Q: The target is a DUF2141 domain-containing protein: MGLGAGLALPARAASLQLNFPDLKPVGQIAWAIHSDAAAWARRGPPLRSGVARVGSPVVVDLPAGQYGVMAYHDRNSDLKLNTLPIGLPTEPYGFSNNSRGRFGPPSWEAARFTLPAEGLQQSIRLR

The starting binder is a nanobody, numbered sequentially along its chain: QVQLVESGGGLVQPGGSLRLSCAASGITSYIDLMGWYRQAPGKQRELVARSDRYGSTTYADSVKGRFTISRDNDKSTVYLQMNSLKPEDTAVYYCNILYWDRDRGWLSFSWGQGTQVTVSS

Predicted starting complex, target first:
């Protein structure tokens, strides 16, 4: 009977669906999800990451909360990421809320969104 | 400097087996995906098998049941066991990883130099 400390049930995961519309059906999409404003600002490791086929949604179960997404379209699967000096990819890229920064990636405030308990879909255009 | 070192290729008769290995070094964060692609002369490079960091795997239809991908996260190494090899498996096999590139602040891919597999009677 190890229940004296109380059983901490995890918060119910909410479904986040990411769509990347209007892309040529070649290559793949590299995506990353942050939940931490400091990691976003310093470009630290994301909470979740992966790849998706063009035309397939990314579905991730996460606790309700605040998140930011960055992604790029690796069009040729030869798979070298080149970046400009300001830290942006030279292939099509995008961020949650379709946000853009003036001199680099957008701020956390511009990119962050709330994932409610009932789930959320977001479409992110890669340019 | 991320480096991928491949080994295990060679010449083998139809029905034979080979085991490819690829060790990654120079990673300062984590490796998300590890996998194998192949390219035969005059053809586009194609996915053969891929494993994510949670153990989920993807195989090309042409190799299902014959090839098995595995990875050793402690050694940052991915393997491809290739059984029941056929002449159509002849290609250069490339190791590929997706990792968090701390210097760039993005997910980045890296490729090995490739190892030749030749299946010939």
């Amino acid at each position: 009977m190890g229940l004296g400390a109380g059983l901490a049930l995890p918060a119910r995961a909410a479904s986040l669906q990411l769509n990347f519309p209007d892309l040529k059906p070649v290559g793949q999409i590299a995506w990353a999800i942050h939940s931490d404003a400091a990691a976003w600002a310093r470009r630290g490791p994301p909470l979740r990451s992966g790849v998706a086929r063009v035309g397939s949604p990314v579905v991730v179960d996460l606790p309700a909360g605040q998140y930011g997404v960055m992604a790029y379209h690796d069009r040729n699967s030869d798979l070298k990421l080149n970046t400009l000096p300001i830290g942006l990819p030279t292939e099509p890229y995008g961020f949650s809320n379709n946000s853009r920064g003036r001199f680099g990636p957008p701020s956390w405030e511009a990119a962050r969104f709330t994932l409610p308990a009932e789930g959320l879909q977001q479409s992110i255009r890669l340019r | 400097q991320v480096q991928l070192v491949e080994s295990g290729g060679g010449l083998v008769q139809p029905g034979g087996s080979l085991r490819l290995s690829c060790a990654a070094s120079g990673i300062t964060s984590y490796i998300d995906l590890m996998g194998w692609y192949r390219q035969a002369p005059g053809k586009q490079r194609e996915l053969v098998a891929r494993s994510d960091r949670y153990g989920s795997t993807t195989y090309a239809d042409s190799v299902k049941g014959r090839f098995t991908i595995s990875r050793d996260n402690d050694k940052s190494t991915v393997y491809l066991q290739m059984n029941s090899l056929k002449p159509e498996d002849t290609a250069v096999y490339y190791c590929n990883i997706l990792y968090w590139d701390r210097d760039r602040g993005w997910l980045s891919f890296s490729w090995g130099q490739g190892t030749q597999v030749t299946v010939s009677s």

A: Every structure and binding outcome here comes from prediction, not measurement.

Q: Would Y54F in the binder's CDR2 tighten or loosen the grip on the target?

A: Loosen it, by prediction, so the starting design remains the baseline. Y54 only grazes the target's R48, yet removing its hydroxyl leaves no reliable model of the complex. So faint a contact doesn't explain the loss.

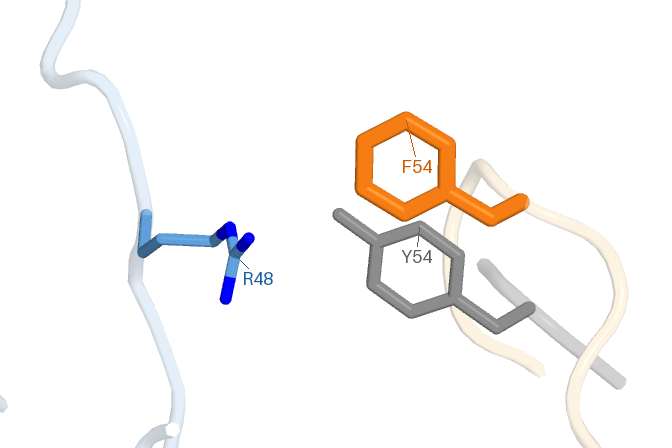
Y54F beside the target's R48, with the old side chain gray, the new one orange and target residues blue. Only one of the repeated predictions is pictured each time, with dashes for its possible hydrogen bonds; the text goes by what most predictions agree on, which may be fewer bonds.

Q: What would you expect from L98F/R104P, both in CDR3?

A: Expect much weaker binding. In the baseline, L98 rests on the target's G50, while R104 lies against the target's L81 and hydrogen-bonds to its backbone. The variant has no dependable placement. Phenylalanine could crowd the strand and proline could distort the loop, but their effects can't be separated.

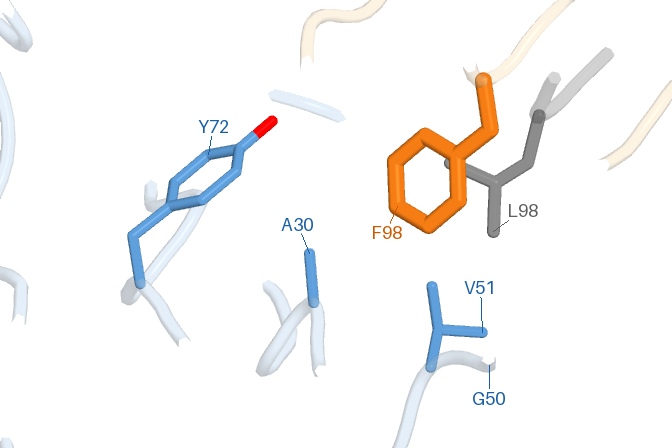
L98F with the target's A30, G50, V51 and Y72.

Q: S108T in CDR3: keep or toss?

A: Predicted binding is about the same, so the baseline stays. Serine and threonine both just brush the target's Y72 and L81, so the added methyl seems to find little to do. Elsewhere, the binder gains a backbone hydrogen bond to the target's R43 but loses one to L81, along with its packing on G50.

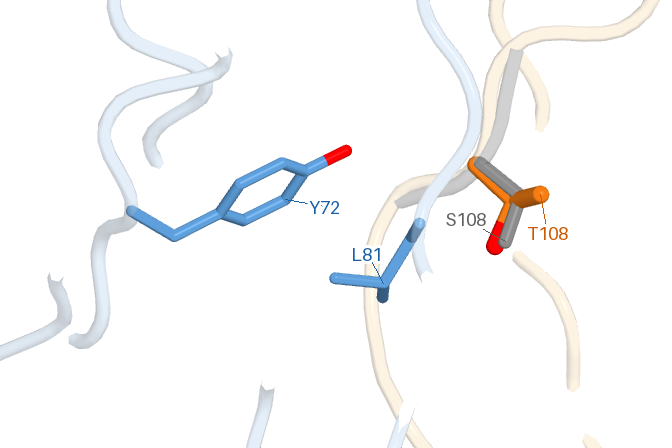
S108T near the target's Y72 and L81.

Q: How does R104L/F109V in CDR3 look for binding?

A: Very poor: predicted binding drops sharply, with no convincing pose. Leucine cannot make R104's side-chain hydrogen bond. Valine is much shorter than F109, whose ring spans the target's Q28, V51, D74 and L79. Losing that reach is a plausible cause, though the pair doesn't isolate it.

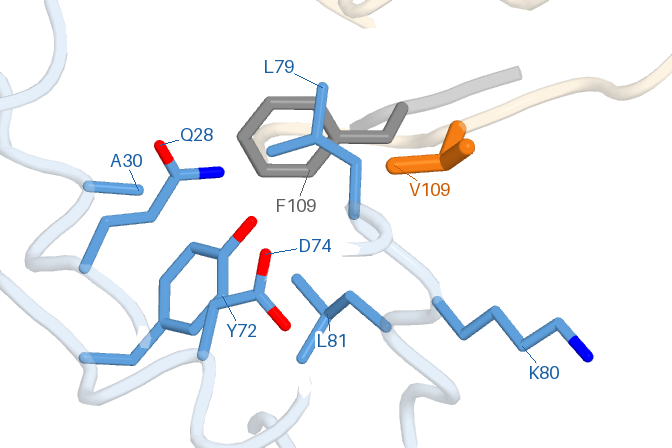
F109V among target residues including Q28, D74 and L79.

Q: Would G105L in CDR3 tighten or loosen the grip?

A: Loosen it greatly, the prediction says. G105 hydrogen-bonds through its backbone to the target's R43, and with leucine there the binder finds no trustworthy position. Glycine takes little room and allows unusual backbone angles, and this loop may need either property.

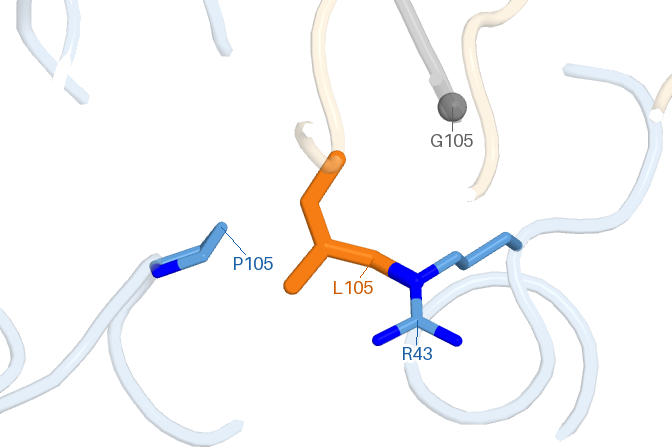
G105L with the target's R43 and P105.

Q: What would you expect from D103R/R104I in CDR3?

A: Expect stronger binding, and this becomes the baseline. D103 has no consistent contact, whereas R103 hydrogen-bonds to the target's R43. That bond uses the binder's backbone, so it doesn't show that a positive charge is wanted. I104 gives up arginine's hydrogen bond to the target's L81 but packs against both L81 and T83, a sensible setting for a branched hydrophobic side chain. The credit belongs to the pair.

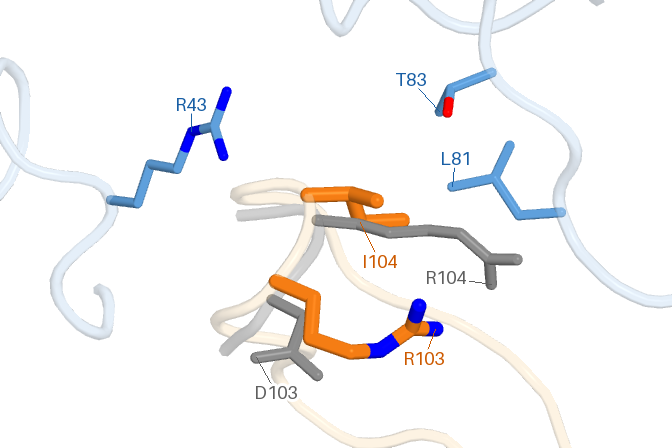
D103R/R104I with the target's R43, L81 and T83.

Q: Keep or toss W100L in CDR3?

A: Toss; predicted binding is far worse. W100 lies against the target's H34, M70 and the loop from R43 to P46, and hydrogen-bonds to the backbone of R43 and G44. The leucine variant can't be placed with confidence. Leucine lacks both the broad ring, which suits proline surfaces, and the indole NH, so hydrophobicity alone appears insufficient.

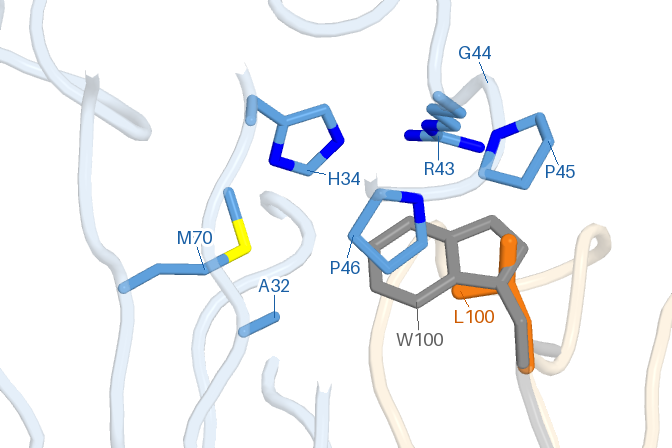
W100L laid onto the baseline's pose, with target residues including H34, R43 to P46 and M70.

Q: How does D32W/S108A, in CDR1 and CDR3, look?

A: Poor; predicted binding deteriorates badly and no reliable pose emerges. D32 sits against the target's S49 and hydrogen-bonds to it, while S108 hardly meets the target's Y72 and L81. A bulky tryptophan at a close polar contact is the likelier culprit, but neither mutation is seen alone.

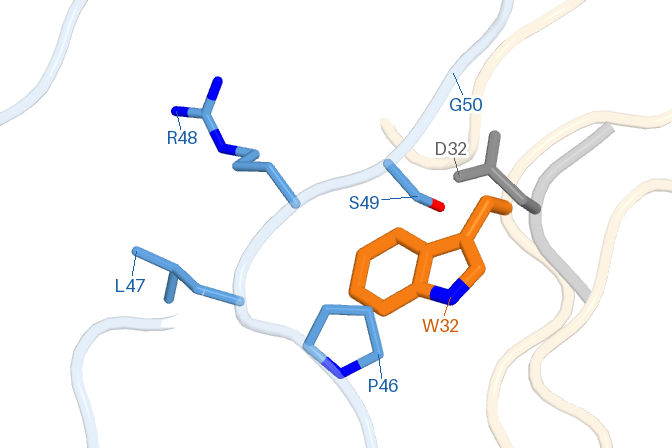
D32W beside the target's P46 to G50.

Q: Does W106F in CDR3 tighten or loosen the grip?

A: It loosens the predicted grip a great deal. W106 covers the target's M70, A71, Y72, L81, P89 and F95 and hydrogen-bonds to the backbone of G87. Phenylalanine cannot make that bond and packs only against the target's A32, M70 and Y72. The binder's F109 gains packing on the target's A30 and Y72, while R103 loses its bond to R43. Those shifts may matter in this baseline, without making tryptophan a general requirement.

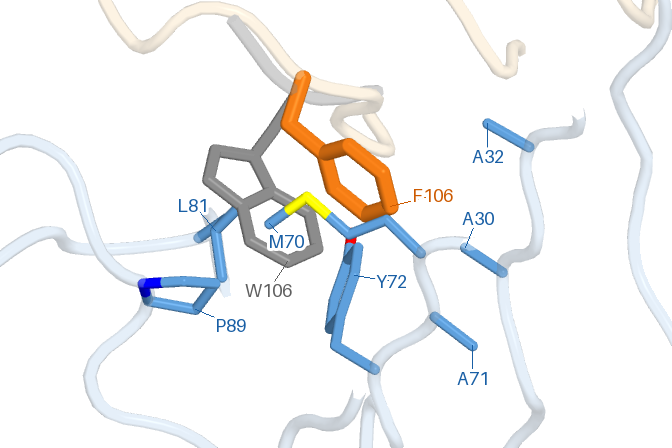
W106F among target residues including A32, M70, Y72, L81 and P89.

Q: What would you expect from D32S in CDR1?

A: Expect stronger binding, and it is carried forward. Serine keeps the hydrogen bond to the target's S49 with less bulk and no charge. The binder's Y30 now packs on S49, L107 reaches the target's A32, and I104 gains a backbone bond to the target's R43, though W111 loses its bond to D78. The smaller residue may let the binder settle closer to this strand.

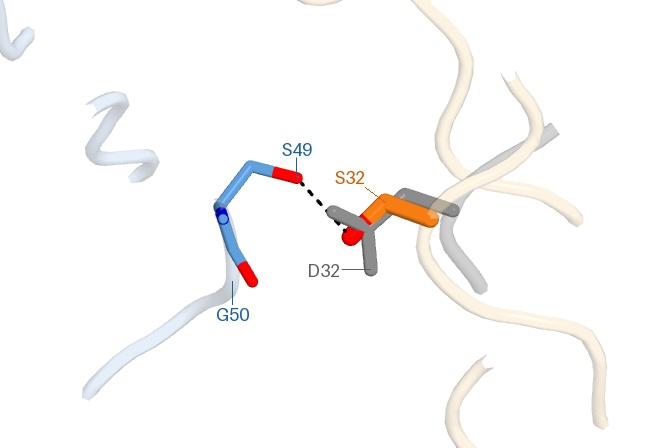
D32S with the target's S49 and G50.

Q: S32T/G105L, in CDR1 and CDR3: keep or toss?

A: Toss; modelled binding falls steeply. T32 retains the hydrogen bond to the target's S49 and adds packing there. L105 presses on the target's R43, which glycine only skims. The binder's Y54 gains contacts with the target's L47 and R48, but Y30's packing on S49 and I104's bond to R43 disappear. G105L is already costly alone, so threonine may not be to blame.

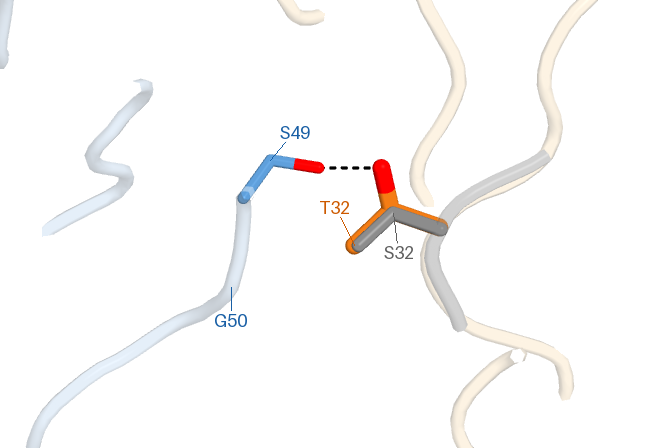
S32T with the target's S49 and G50.

Q: How does S108R in CDR3 look?

A: Unremarkable, with predicted binding about level, so serine stays. Serine grazes the target's Y72, and arginine does little more against Y72 and L81, while small gains and losses appear elsewhere. Tolerating both threonine and a long, charged residue suggests that this side chain lies at the edge of the interface.

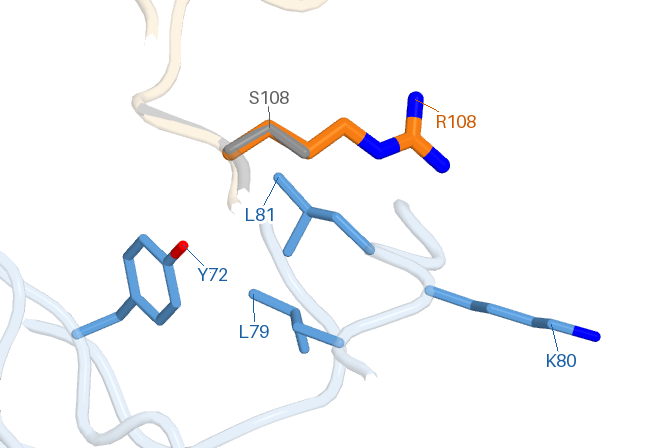
S108R near the target's Y72, L79, K80 and L81.

Q: Would W106V in CDR3 tighten or loosen the grip?

A: Neither, likely, and the baseline stands. W106 here touches the target's M70, A71, Y72, P89, Y93 and F95 and bonds to G87's backbone, yet valine meets only L81. The binder's Y54 picks up the target's L47 and R48, and I104 loses its bond to R43. The contacts don't explain why so large a cut is tolerated. The baseline now carries D32S, which may make it less dependent on W106.

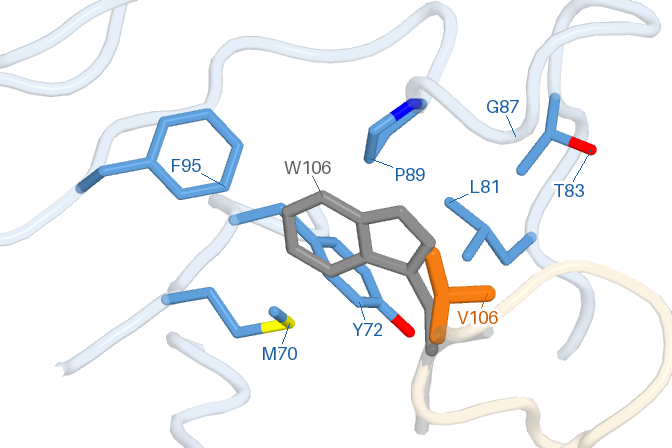
W106V among target residues including M70, Y72, L81, P89 and F95.

Q: What would you expect from Y54Q/W106F, in CDR2 and CDR3?

A: Expect roughly unchanged binding, so neither is adopted. Q54, like tyrosine, barely reaches the target's R48. F106 keeps only the target's P89 and F95 from tryptophan's patch, and the binder's I104 again loses its bond to R43. The earlier penalty for W106F doesn't recur. D32S or Y54Q could account for that, though the valine result also points to a more forgiving baseline.

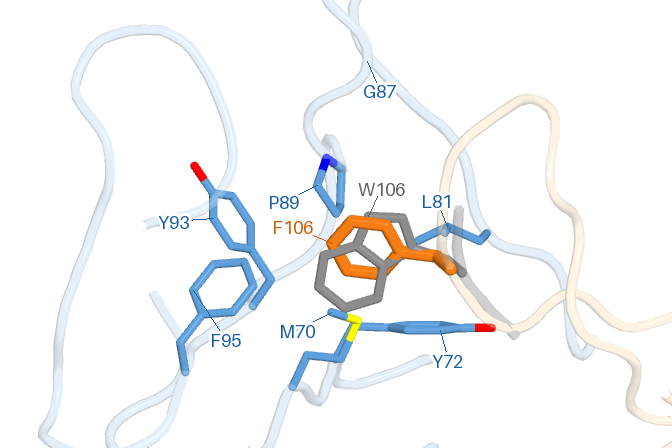
W106F among target residues including P89, Y93 and F95.

Q: Keep or toss G105I/F109R in CDR3?

A: Toss; predicted binding is much worse, with no credible pose. G105 lightly touches the target's R43 and M70, and F109 packs on its Q28, V51 and D74. Arginine might seem a partner for D74, but it replaces a flat nonpolar ring, while isoleucine adds bulk where leucine fares badly. Either could be responsible.

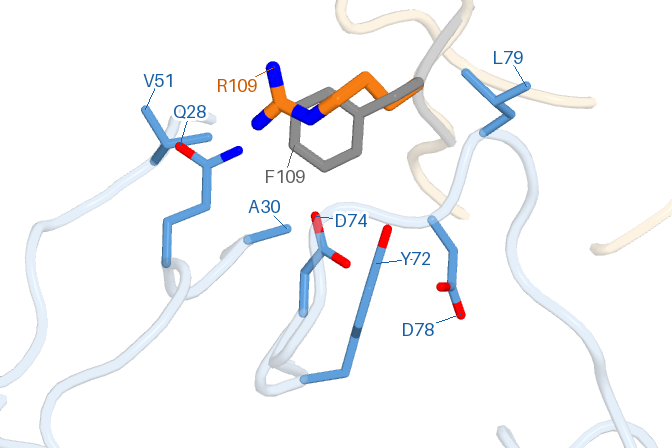
F109R laid onto the baseline's pose, with target residues including Q28, V51 and D74.

Q: How does Y54L in CDR2 look?

A: Promising: predicted binding improves, making this the new baseline. Tyrosine brushes the target's L47 and R48, leucine brushes only R48, and the binder's I104 loses its backbone bond to R43. The contacts don't account for the gain. Nor is removing the hydroxyl a sufficient explanation, since Y54F does that too and fares worse on the starting design.

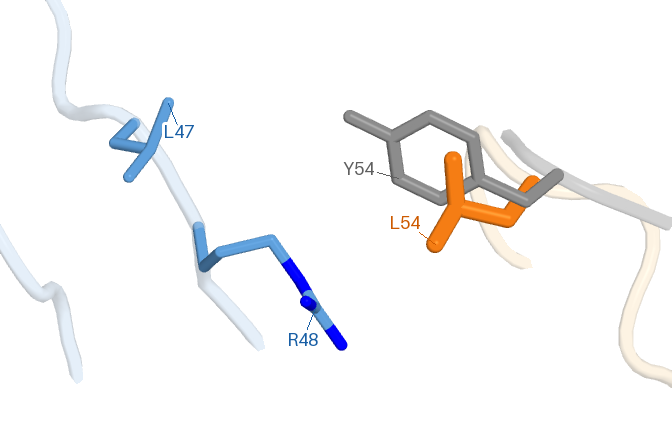
Y54L beside the target's L47 and R48.

Q: Would F109M in CDR3 tighten or loosen the grip?

A: Loosen it considerably, according to the model. F109 packs on the target's V51, D74 and L79. Methionine keeps V51 and touches Q28 but lets go of the other two. In CDR1, the binder's Y30 also loses the target's S49, and L33 loses V51. A rigid ring may brace the binder across this surface better than a flexible chain can, which would fit the losses in the pairs containing valine and arginine.

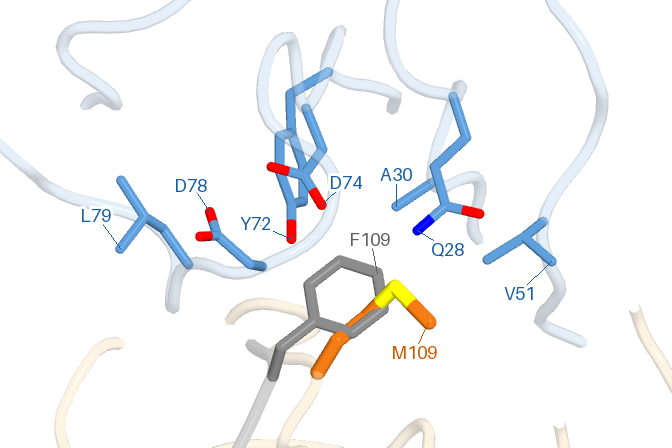
F109M among target residues including Q28, V51, D74 and L79.

Q: What would you expect from Y30N in CDR1?

A: Expect far weaker binding, so tyrosine stays. Y30 lies against the target's P45, P46 and S49 and hydrogen-bonds to S49. Asparagine holds no lasting contact, probably because it is too short and has no ring to lay on the prolines. The binder gains contacts with the target's P45, L81 and S77 through other residues, but R103 loses its bond to R43 and W106 loses Y93.

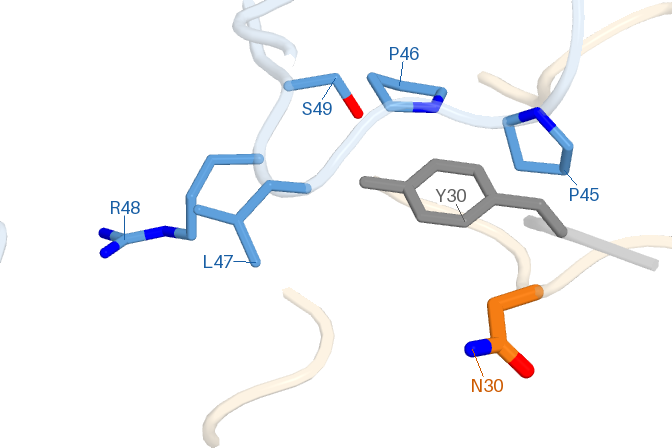
Y30N beside the target's P45 to S49.

Q: Which design comes out best overall?

A: The one carrying D32S/Y54L/D103R/R104I, with a confidently modelled interface and far better predicted binding than the start: QVQLVESGGGLVQPGGSLRLSCAASGITSYISLMGWYRQAPGKQRELVARSDRLGSTTYADSVKGRFTISRDNDKSTVYLQMNSLKPEDTAVYYCNILYWDRRIGWLSFSWGQGTQVTVSS

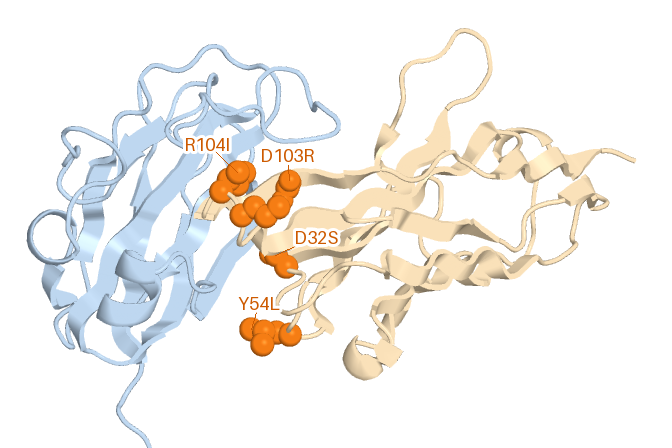
The final complex, with the target pale blue, the binder pale orange and the side chains that differ from the start as orange spheres.

Q: What does this target want from a binder?

A: The predictions favor aromatic rings at three binder positions. Y30 and W100 cover the target's P45 and P46 and add hydrogen bonds to S49 and the R43–G44 backbone, respectively. F109 bridges the target's V51, D74 and L79. Every variant replacing one of these three is predicted to bind far worse.

They also favor a small hydrogen-bonding serine at binder position 32, facing the target's S49, and glycine at 105. R103 and I104 help as a pair, and leucine helps at 54 for unclear reasons. The binder's L33, L98, L107 and W111 supply further nonpolar packing, though none is varied alone.

W106 makes broad contact, but the cost of replacing it depends on the rest of the binder, and position 108 tolerates both threonine and arginine. The changes to avoid, on these predictions, are bulk at 105, probably bulk at 32, and trading the rings at 30, 100 or 109 for smaller or more flexible side chains.